Interviewer: The binder covers a largely helical surface of a Pseudoalteromonas YqcC-like domain-containing protein.

The target sequence is: MDHPVWQLLDELEHTLREAELWQAKPVPAQALLSVQPFCCDTLRFEQWLQFVFIVKMRALIQSGAALPANMAIAPMAEVSFAQHPDYQALHSVLQRLDSVVSESAPC

The starting nanobody is: EVQLLESGGGEVQPGGSLRLSCAASGFTFSSSWMSWYRQAPGKQREWVSTISNDGGTGYAESVKGRFTISRDNAKNTLYLQMSSLRAEDTAVYYCAKHNMGGLDSDDDDIFRVYWGQGTLVTVKP

A model of the two together, with the target as the first chain:
Amino acid sequence: MDHPVWQLLDELEHTLREAELWQAKPVPAQALLSVQPFCCDTLRFEQWLQFVFIVKMRALIQSGAALPANMAIAPMAEVSFAQHPDYQALHSVLQRLDSVVSESAPC
Amino acid sequence: EVQLLESGGGEVQPGGSLRLSCAASGFTFSSSWMSWYRQAPGKQREWVSTISNDGGTGYAESVKGRFTISRDNAKNTLYLQMSSLRAEDTAVYYCAKHNMGGLDSDDDDIFRVYWGQGTLVTVKP
């Protein structure tokens, strides 16, 4: 798909796979329905990226729906992946996603 | 209703210290990822620091070693301890709550960031 955000989502998937953070085995469906912000009681951040974030963003693009404003997920990479050897690649793609999806900050 | 109220800003000399507070209400603070951002006059808002629900922290390169983010879940309060302040740290500082849910969340809510009103920090000679 030739959508700038879709291309970044493909890059995120690739980066997660190269970082050995993409899992082949699905998470239990109940874990995806967490009532906590960020699914923090059920999923690690990389699992949330794989099974919630990428899934939702691709669905929004495919349906022609508006993408959310004020997205800010790159800071999570600093907290979650600071010790990971591929941190810079992971942070960079998430930072670009935040920039492309989020417009100017509100006044 | 999510409410975030920053305080503790003020004027300080270079090399000085300040502690910012953010009083939070209207959500489960202990389960939330929280951040500080700042916006200097004429600049875009920039990320400063994030703390996870379980206490993991991250910092922008420009503030590492000088700023410390912390939280007190019993008081529903986020803190930013700033030390070794420089003129470039002059900005309005914003408390932020990240709202990242599961697949059954409203699409607008799953990625939403909630902002406080801000507190001004001025570093002057």
């Amino acid at each position: 798909m030739d959508h700038p955000v879709w291309q970044l989502l493909d890059e995120l998937e690739h980066t997660l796979r190269e970082a050995e953070l993409w899992q082949a085995k699905p998470v239990p469906a109940q874990a995806l329905l967490s009532v906590q912000p960020f699914c923090c009681d059920t999923l690690r951040f990389e699992q949330w990226l794989q099974f919630v974030f990428i899934v939702k963003m691709r669905a929004l693009i495919q349906s022609g729906a508006a993408l959310p404003a004020n997205m800010a997920i790159a800071p999570m990479a600093e907290v979650s992946f600071a010790q990971h050897p591929d941190y810079q690649a992971l942070h960079s793609v998430l930072q670009r996603l935040d920039s492309v999806v989020s417009e100017s900050a509100p006044c | 209703e999510v409410q975030l109220l920053e305080s503790g800003g003020g004027e300080v000399q270079p090399g000085g210290s300040l502690r910012l507070s953010c009083a939070a209400s209207g959500f489960t603070f202990s389960s939330s990822w929280m951040s500080w951002y700042r916006q200097a006059p004429g600049k875009q808002r920039e990320w400063v620091s994030t703390i996870s629900n379980d206490g993991g922290t991250g910092y922008a390169e420009s503030v590492k070693g000088r700023f410390t983010i912390s939280r007190d879940n019993a008081k529903n309060t986020l803190y930013l301890q700033m030390s070794s302040l420089r003129a470039e740290d002059t900005a309005v500082y914003y408390c932020a709550k990240h709202n990242m849910g599961g697949l059954d969340s409203d699409d607008d809510d799953i990625f939403r960031v909630y902002w406080g009103q801000g507190t001004l920090v001025t570093v002057k000679p």

How are swaps judged?

Designer: Each round builds on the incumbent, the best design so far, and is compared with it. All structures and outcomes come from computation, not experiment. Numbering is sequential along each chain, with no antibody scheme.

Interviewer: We begin with W33Y+D104Y. The binder's W33, in CDR1, rests against target F38, M76 and V79, while D104 in CDR3 meets target L33.

Designer: The pair ranks lower. Y104 adds target L32, but Y33 loses V79. Tyrosine may be too small for that hydrophobic patch, though neither swap is isolated.

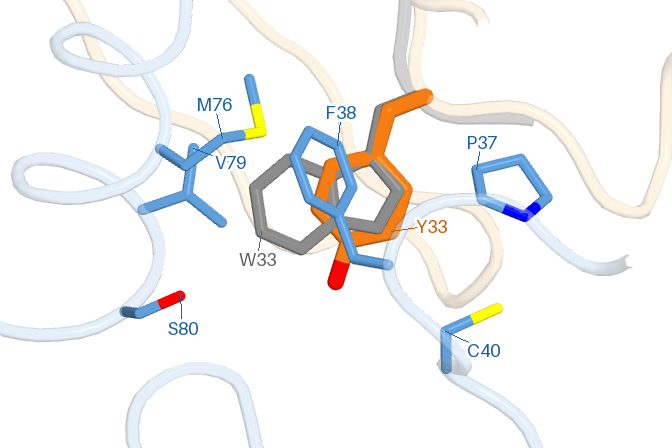
W33Y is shown near target F38, M76 and V79, with the old side chain gray, the new orange and target residues blue. Dashes in these pictures mark polar contacts in a single prediction; the description keeps to bonds found in a majority of the models.

Interviewer: What about W33R+N53W? Besides replacing that tryptophan, it changes N53 in CDR2, which grazes target C40.

Designer: Predicted binding is weaker, with no reliable pose. Arginine's charge plausibly suits the nonpolar patch poorly.

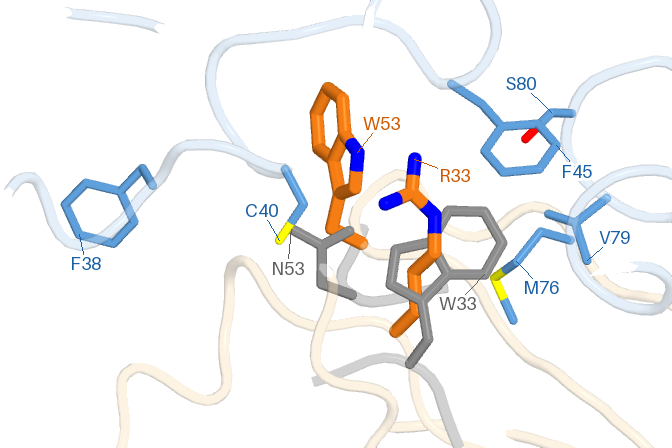
W33R+N53W is shown with target F38, C40 and M76.

Interviewer: And T50V+G58K in CDR2? T50 contacts target V79, and G58 skims E78 and V79.

Designer: The calculation strongly disfavors it. The placement is uncertain, so crowding by lysine is only a guess.

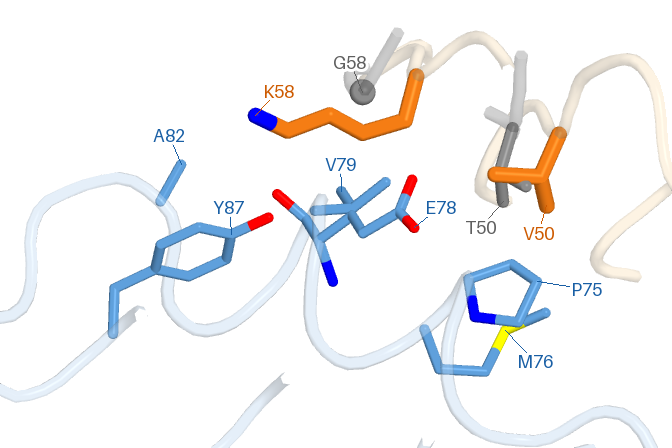
T50V+G58K appears beside target E78 and V79.

Interviewer: W33H+K97W changes the ring over target F38, M76 and V79, plus a CDR3 lysine with no steady partner.

Designer: It ranks lower and cannot be placed confidently. Histidine, like tyrosine and arginine, offers less hydrophobic surface than tryptophan, which may matter.

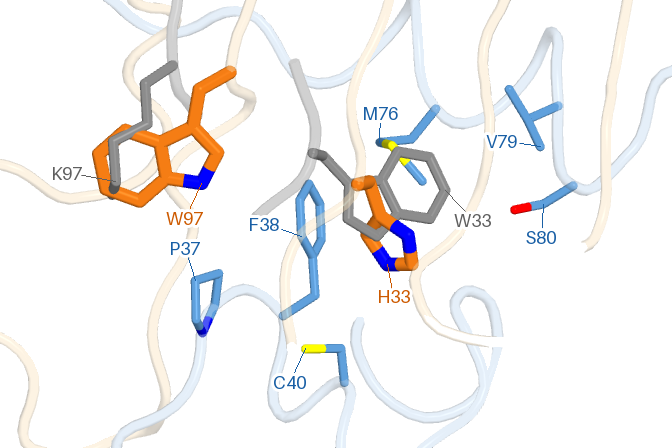
W33H is drawn with target F38, M76 and V79.

Interviewer: How about G58A+D108P? G58 brushes target E78 and V79, while D108 in CDR3 has no lasting contact.

Designer: This ranks higher and becomes the incumbent. A58 settles against target E78 and V79, and the binder's S105 gains a backbone hydrogen bond with target K56, although salt bridges to E78 and K56 disappear. The methyl may fill a gap, or proline may steady the loop.

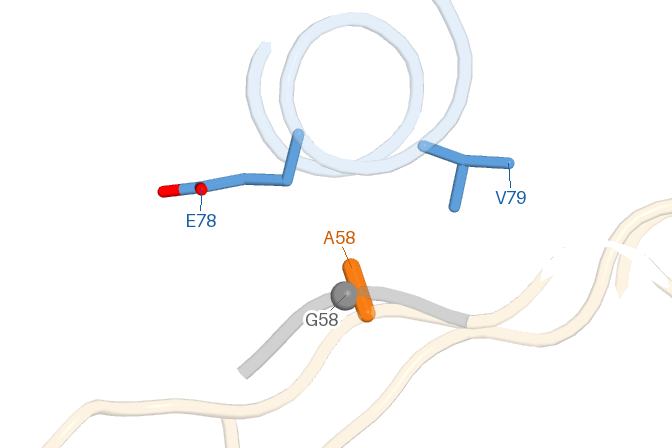
G58A is shown beside target E78 and V79.

Interviewer: Next is W33V+T50K+G56F. W33 now covers target M76 and V79, T50 meets V79, and G56 in CDR2 just reaches it.

Designer: Predicted binding is much weaker, and no dependable pose emerges. Removing a broad ring while adding charge probably suits this greasy patch badly.

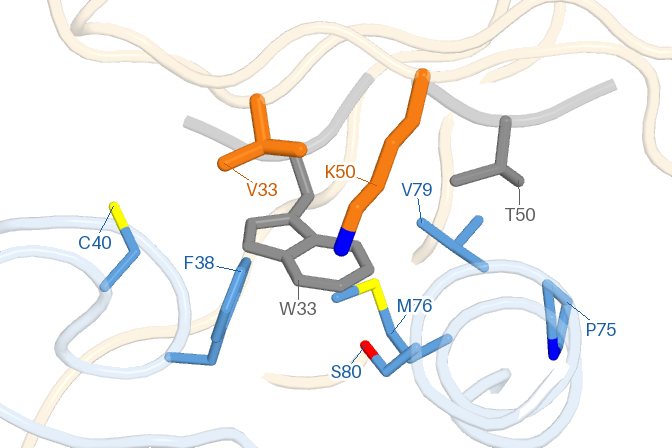
W33V+T50K appears with target M76 and V79.

Interviewer: And S31L+N53H+D104G? S31 in CDR1 currently lacks a steady partner, N53 grazes target D41, and D104 lies against target L33.

Designer: The ranking is essentially unchanged, so the incumbent stays. L31 gains target P37 and H53 gains C40, while G104 only skims L32 and L33. Gains and losses may cancel.

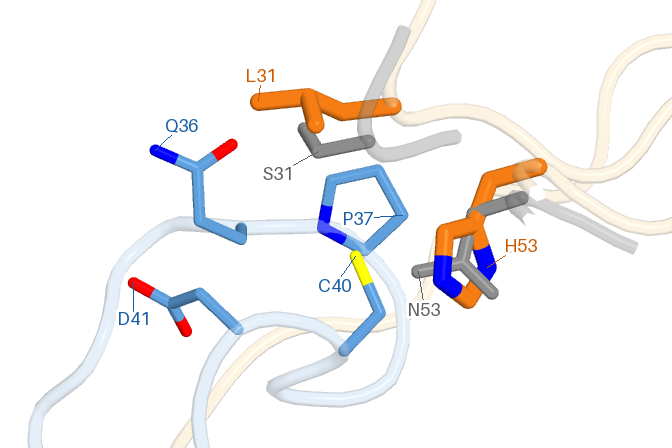
S31L+N53H is drawn with target P37, C40 and D41.

Interviewer: What of M100L+G101F in CDR3? Both original residues make backbone hydrogen bonds with target W48, and M100 nestles against W48 and M76.

Designer: That ranks far lower. L100 contacts target F38 and W48 but loses M76 and its hydrogen bond. F101 keeps its bond and reaches P37. The loop may accommodate branching and bulk poorly.

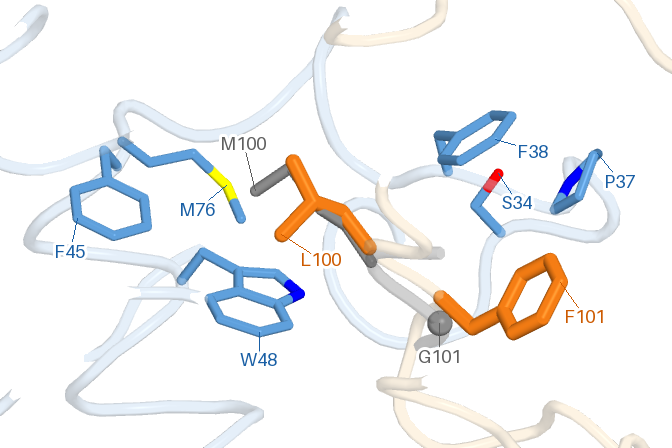
M100L+G101F is shown among target P37, F38, W48 and M76.

Interviewer: How does A58M+S105D+F111E do? A58 contacts target E78 and V79. In CDR3, S105 bonds to target K56, and F111 sits among target W48, F53, K56, M57, P68 and M71.

Designer: Predicted binding is far weaker, without a trustworthy pose. Burying glutamate in that mostly hydrophobic pocket is a likely cost, though not isolated.

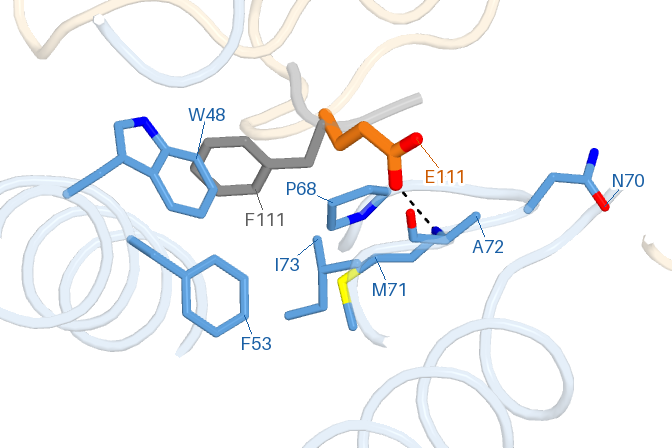
F111E is shown with target W48, F53, P68 and M71.

Interviewer: In T28I+G56W, T28 of CDR1 starts out brushing target P37, and G56 brushing V79.

Designer: It is strongly disfavored by the calculation. I28 has no stable contact, and W56 still only grazes target V79. The contacts don't explain so large a drop.

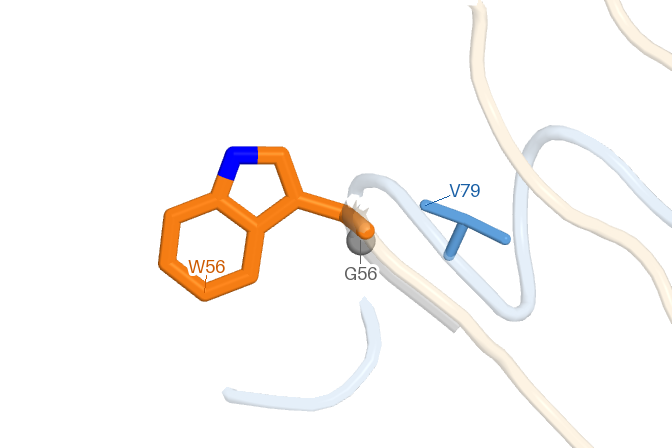
G56W is drawn beside target V79.

Interviewer: M100L+I110A changes the methionine on target W48 and M76, and a CDR3 isoleucine on target K56.

Designer: This pair ranks lower. L100 touches target F38, W48 and M76, again without the hydrogen bond, and A110 hardly reaches K56 or P68. Either loss could contribute.

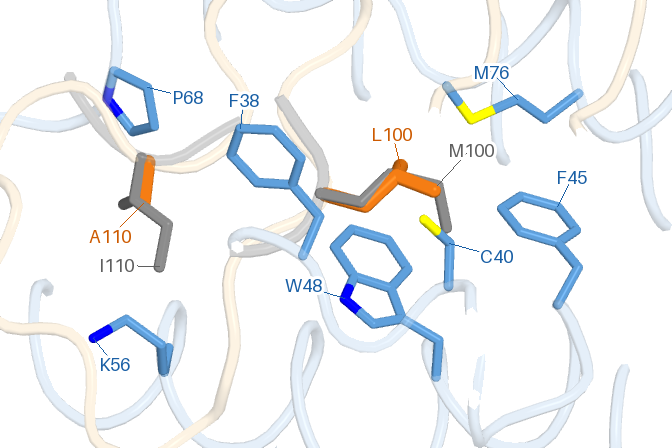
M100L+I110A appears with target W48, K56 and M76.

Interviewer: Then T28M+M100W+G101H? T28 skims target P37, M100 meets W48 and M76, and G101 bonds to W48.

Designer: Predicted binding is far weaker. M28 grazes target Q36 and F38, and H101 keeps its bond. W100 adds target C40 and F45 but loses its hydrogen bond, as leucine does, suggesting methionine better preserves the loop's fit.

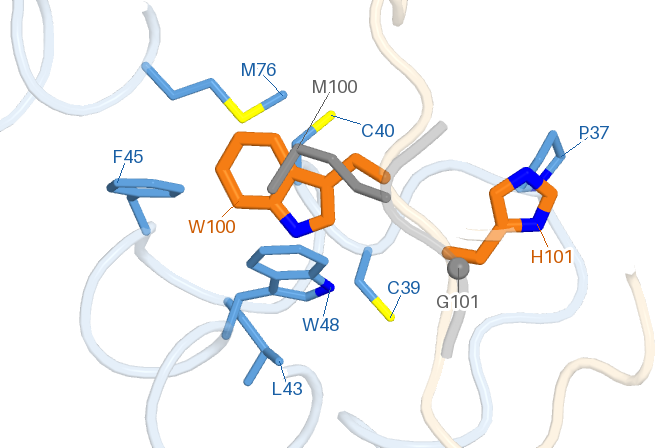
M100W+G101H appears among target C40, F45, W48 and M76.

Interviewer: And S52N+L103I? S52 in CDR2 brushes target V79. L103 in CDR3 contacts target L32, V52 and V55, and pairs backbones with L32.

Designer: It ranks much lower, with no reliable placement. Isoleucine's branch nearer the backbone may fit poorly, but S52N could also be responsible.

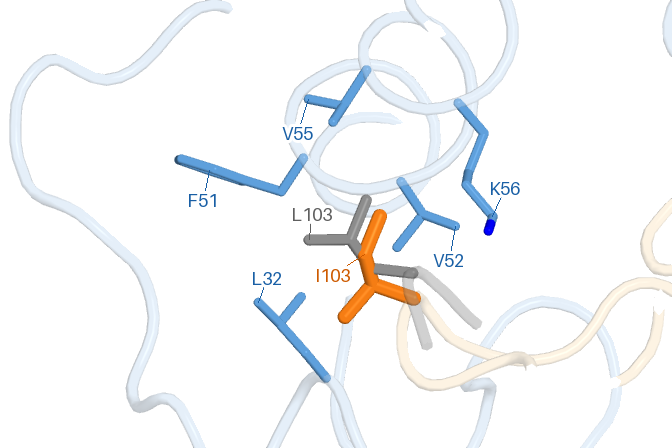
L103I is shown with target L32, V52 and V55.

Interviewer: What about N53H+I110L+R112G? N53 grazes target D41, I110 leans on K56, and R112 in CDR3 skims A69 and N70.

Designer: The calculation strongly favors it, making it the incumbent. H53 brushes target C40, L110 keeps K56, and G112 lightly meets N70, M71 and A72. Elsewhere, binder T28, H98 and M100 gain contacts with target Q36, P75 and C40 respectively, while binder G101 and V113 lose hydrogen bonds. Glycine may let CDR3 resettle, but no single swap can be credited.

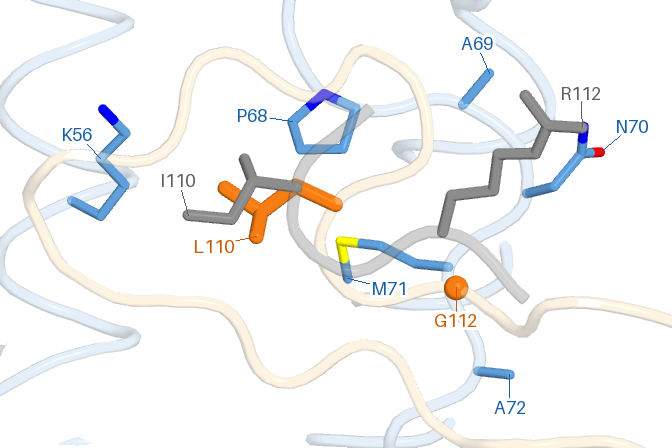
I110L+R112G is drawn with target K56, N70 and A72.

Interviewer: And L103I+G112H? L103 now touches target L32, V52, V55 and K56, while G112 skims N70 through A72.

Designer: This ranks lower. H112 rests on target N70, and I103 loses V52. Leucine's shape or glycine's flexibility may be missed.

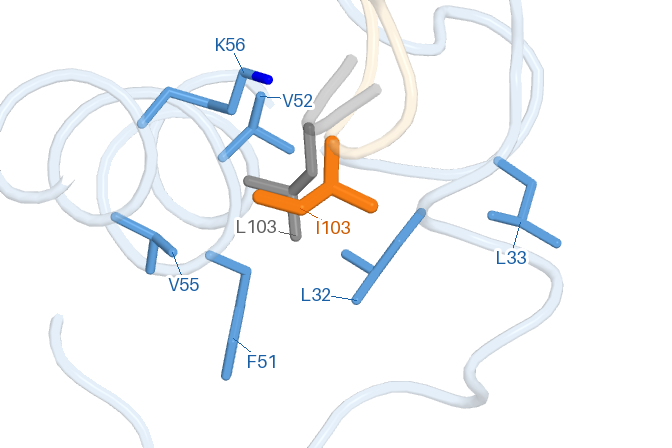
L103I appears beside target L32, V52, V55 and K56.

Interviewer: How does S31T+S105N fare? S31 now hydrogen-bonds to target D41, and S105 has its backbone bond with K56.

Designer: Predicted binding is weaker. N105 keeps that bond, but T31 only grazes target C40 and D41, and hydrogen bonds to target Q36 and S34 are lost elsewhere. Threonine's methyl may disturb this polar edge.

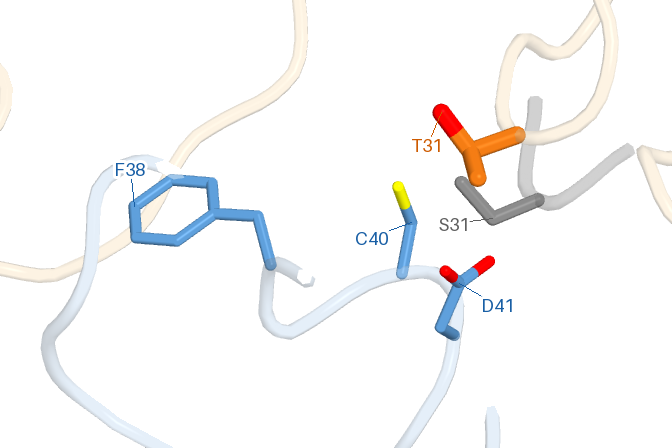
S31T is shown near target C40 and D41.

Interviewer: Which design is best overall?

Designer: The one carrying N53H+G58A+D108P+I110L+R112G, which ranks far above the start and has a confidently predicted interface.

Its sequence is: EVQLLESGGGEVQPGGSLRLSCAASGFTFSSSWMSWYRQAPGKQREWVSTISHDGGTAYAESVKGRFTISRDNAKNTLYLQMSSLRAEDTAVYYCAKHNMGGLDSDDPDLFGVYWGQGTLVTVKP

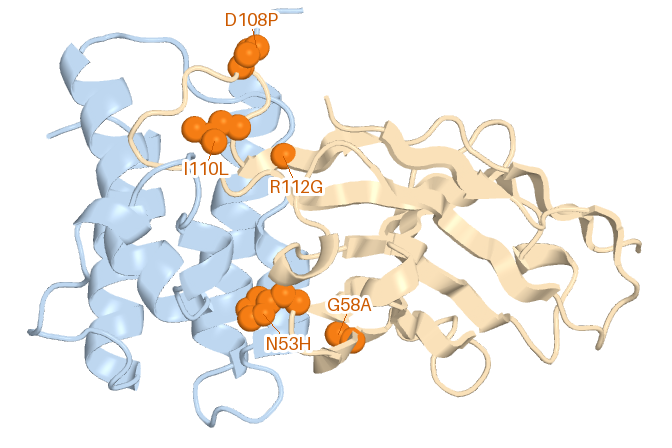
The whole complex shows the target pale blue, the binder pale orange and the changed side chains as orange spheres.

Interviewer: What does this target want from a binder?

Designer: The predictions favor well-fitted hydrophobic side chains: binder W33 over target M76 and V79, flexible M100 against W48, L103 against L32, V52 and V55, and aromatic F111 in the pocket around F53 and M57. At the edge, they favor small polar residues, with binder T28 and S31 bonding to target Q36 and D41.

They also favor combinations containing alanine at binder position 58, proline at 108 and glycine at 112. They disfavor those that put charge on the hydrophobic patches, shrink W33, add bulk at binder position 56 or 101, or reshape M100 or L103. Because the swaps come in groups, each preference remains an inference.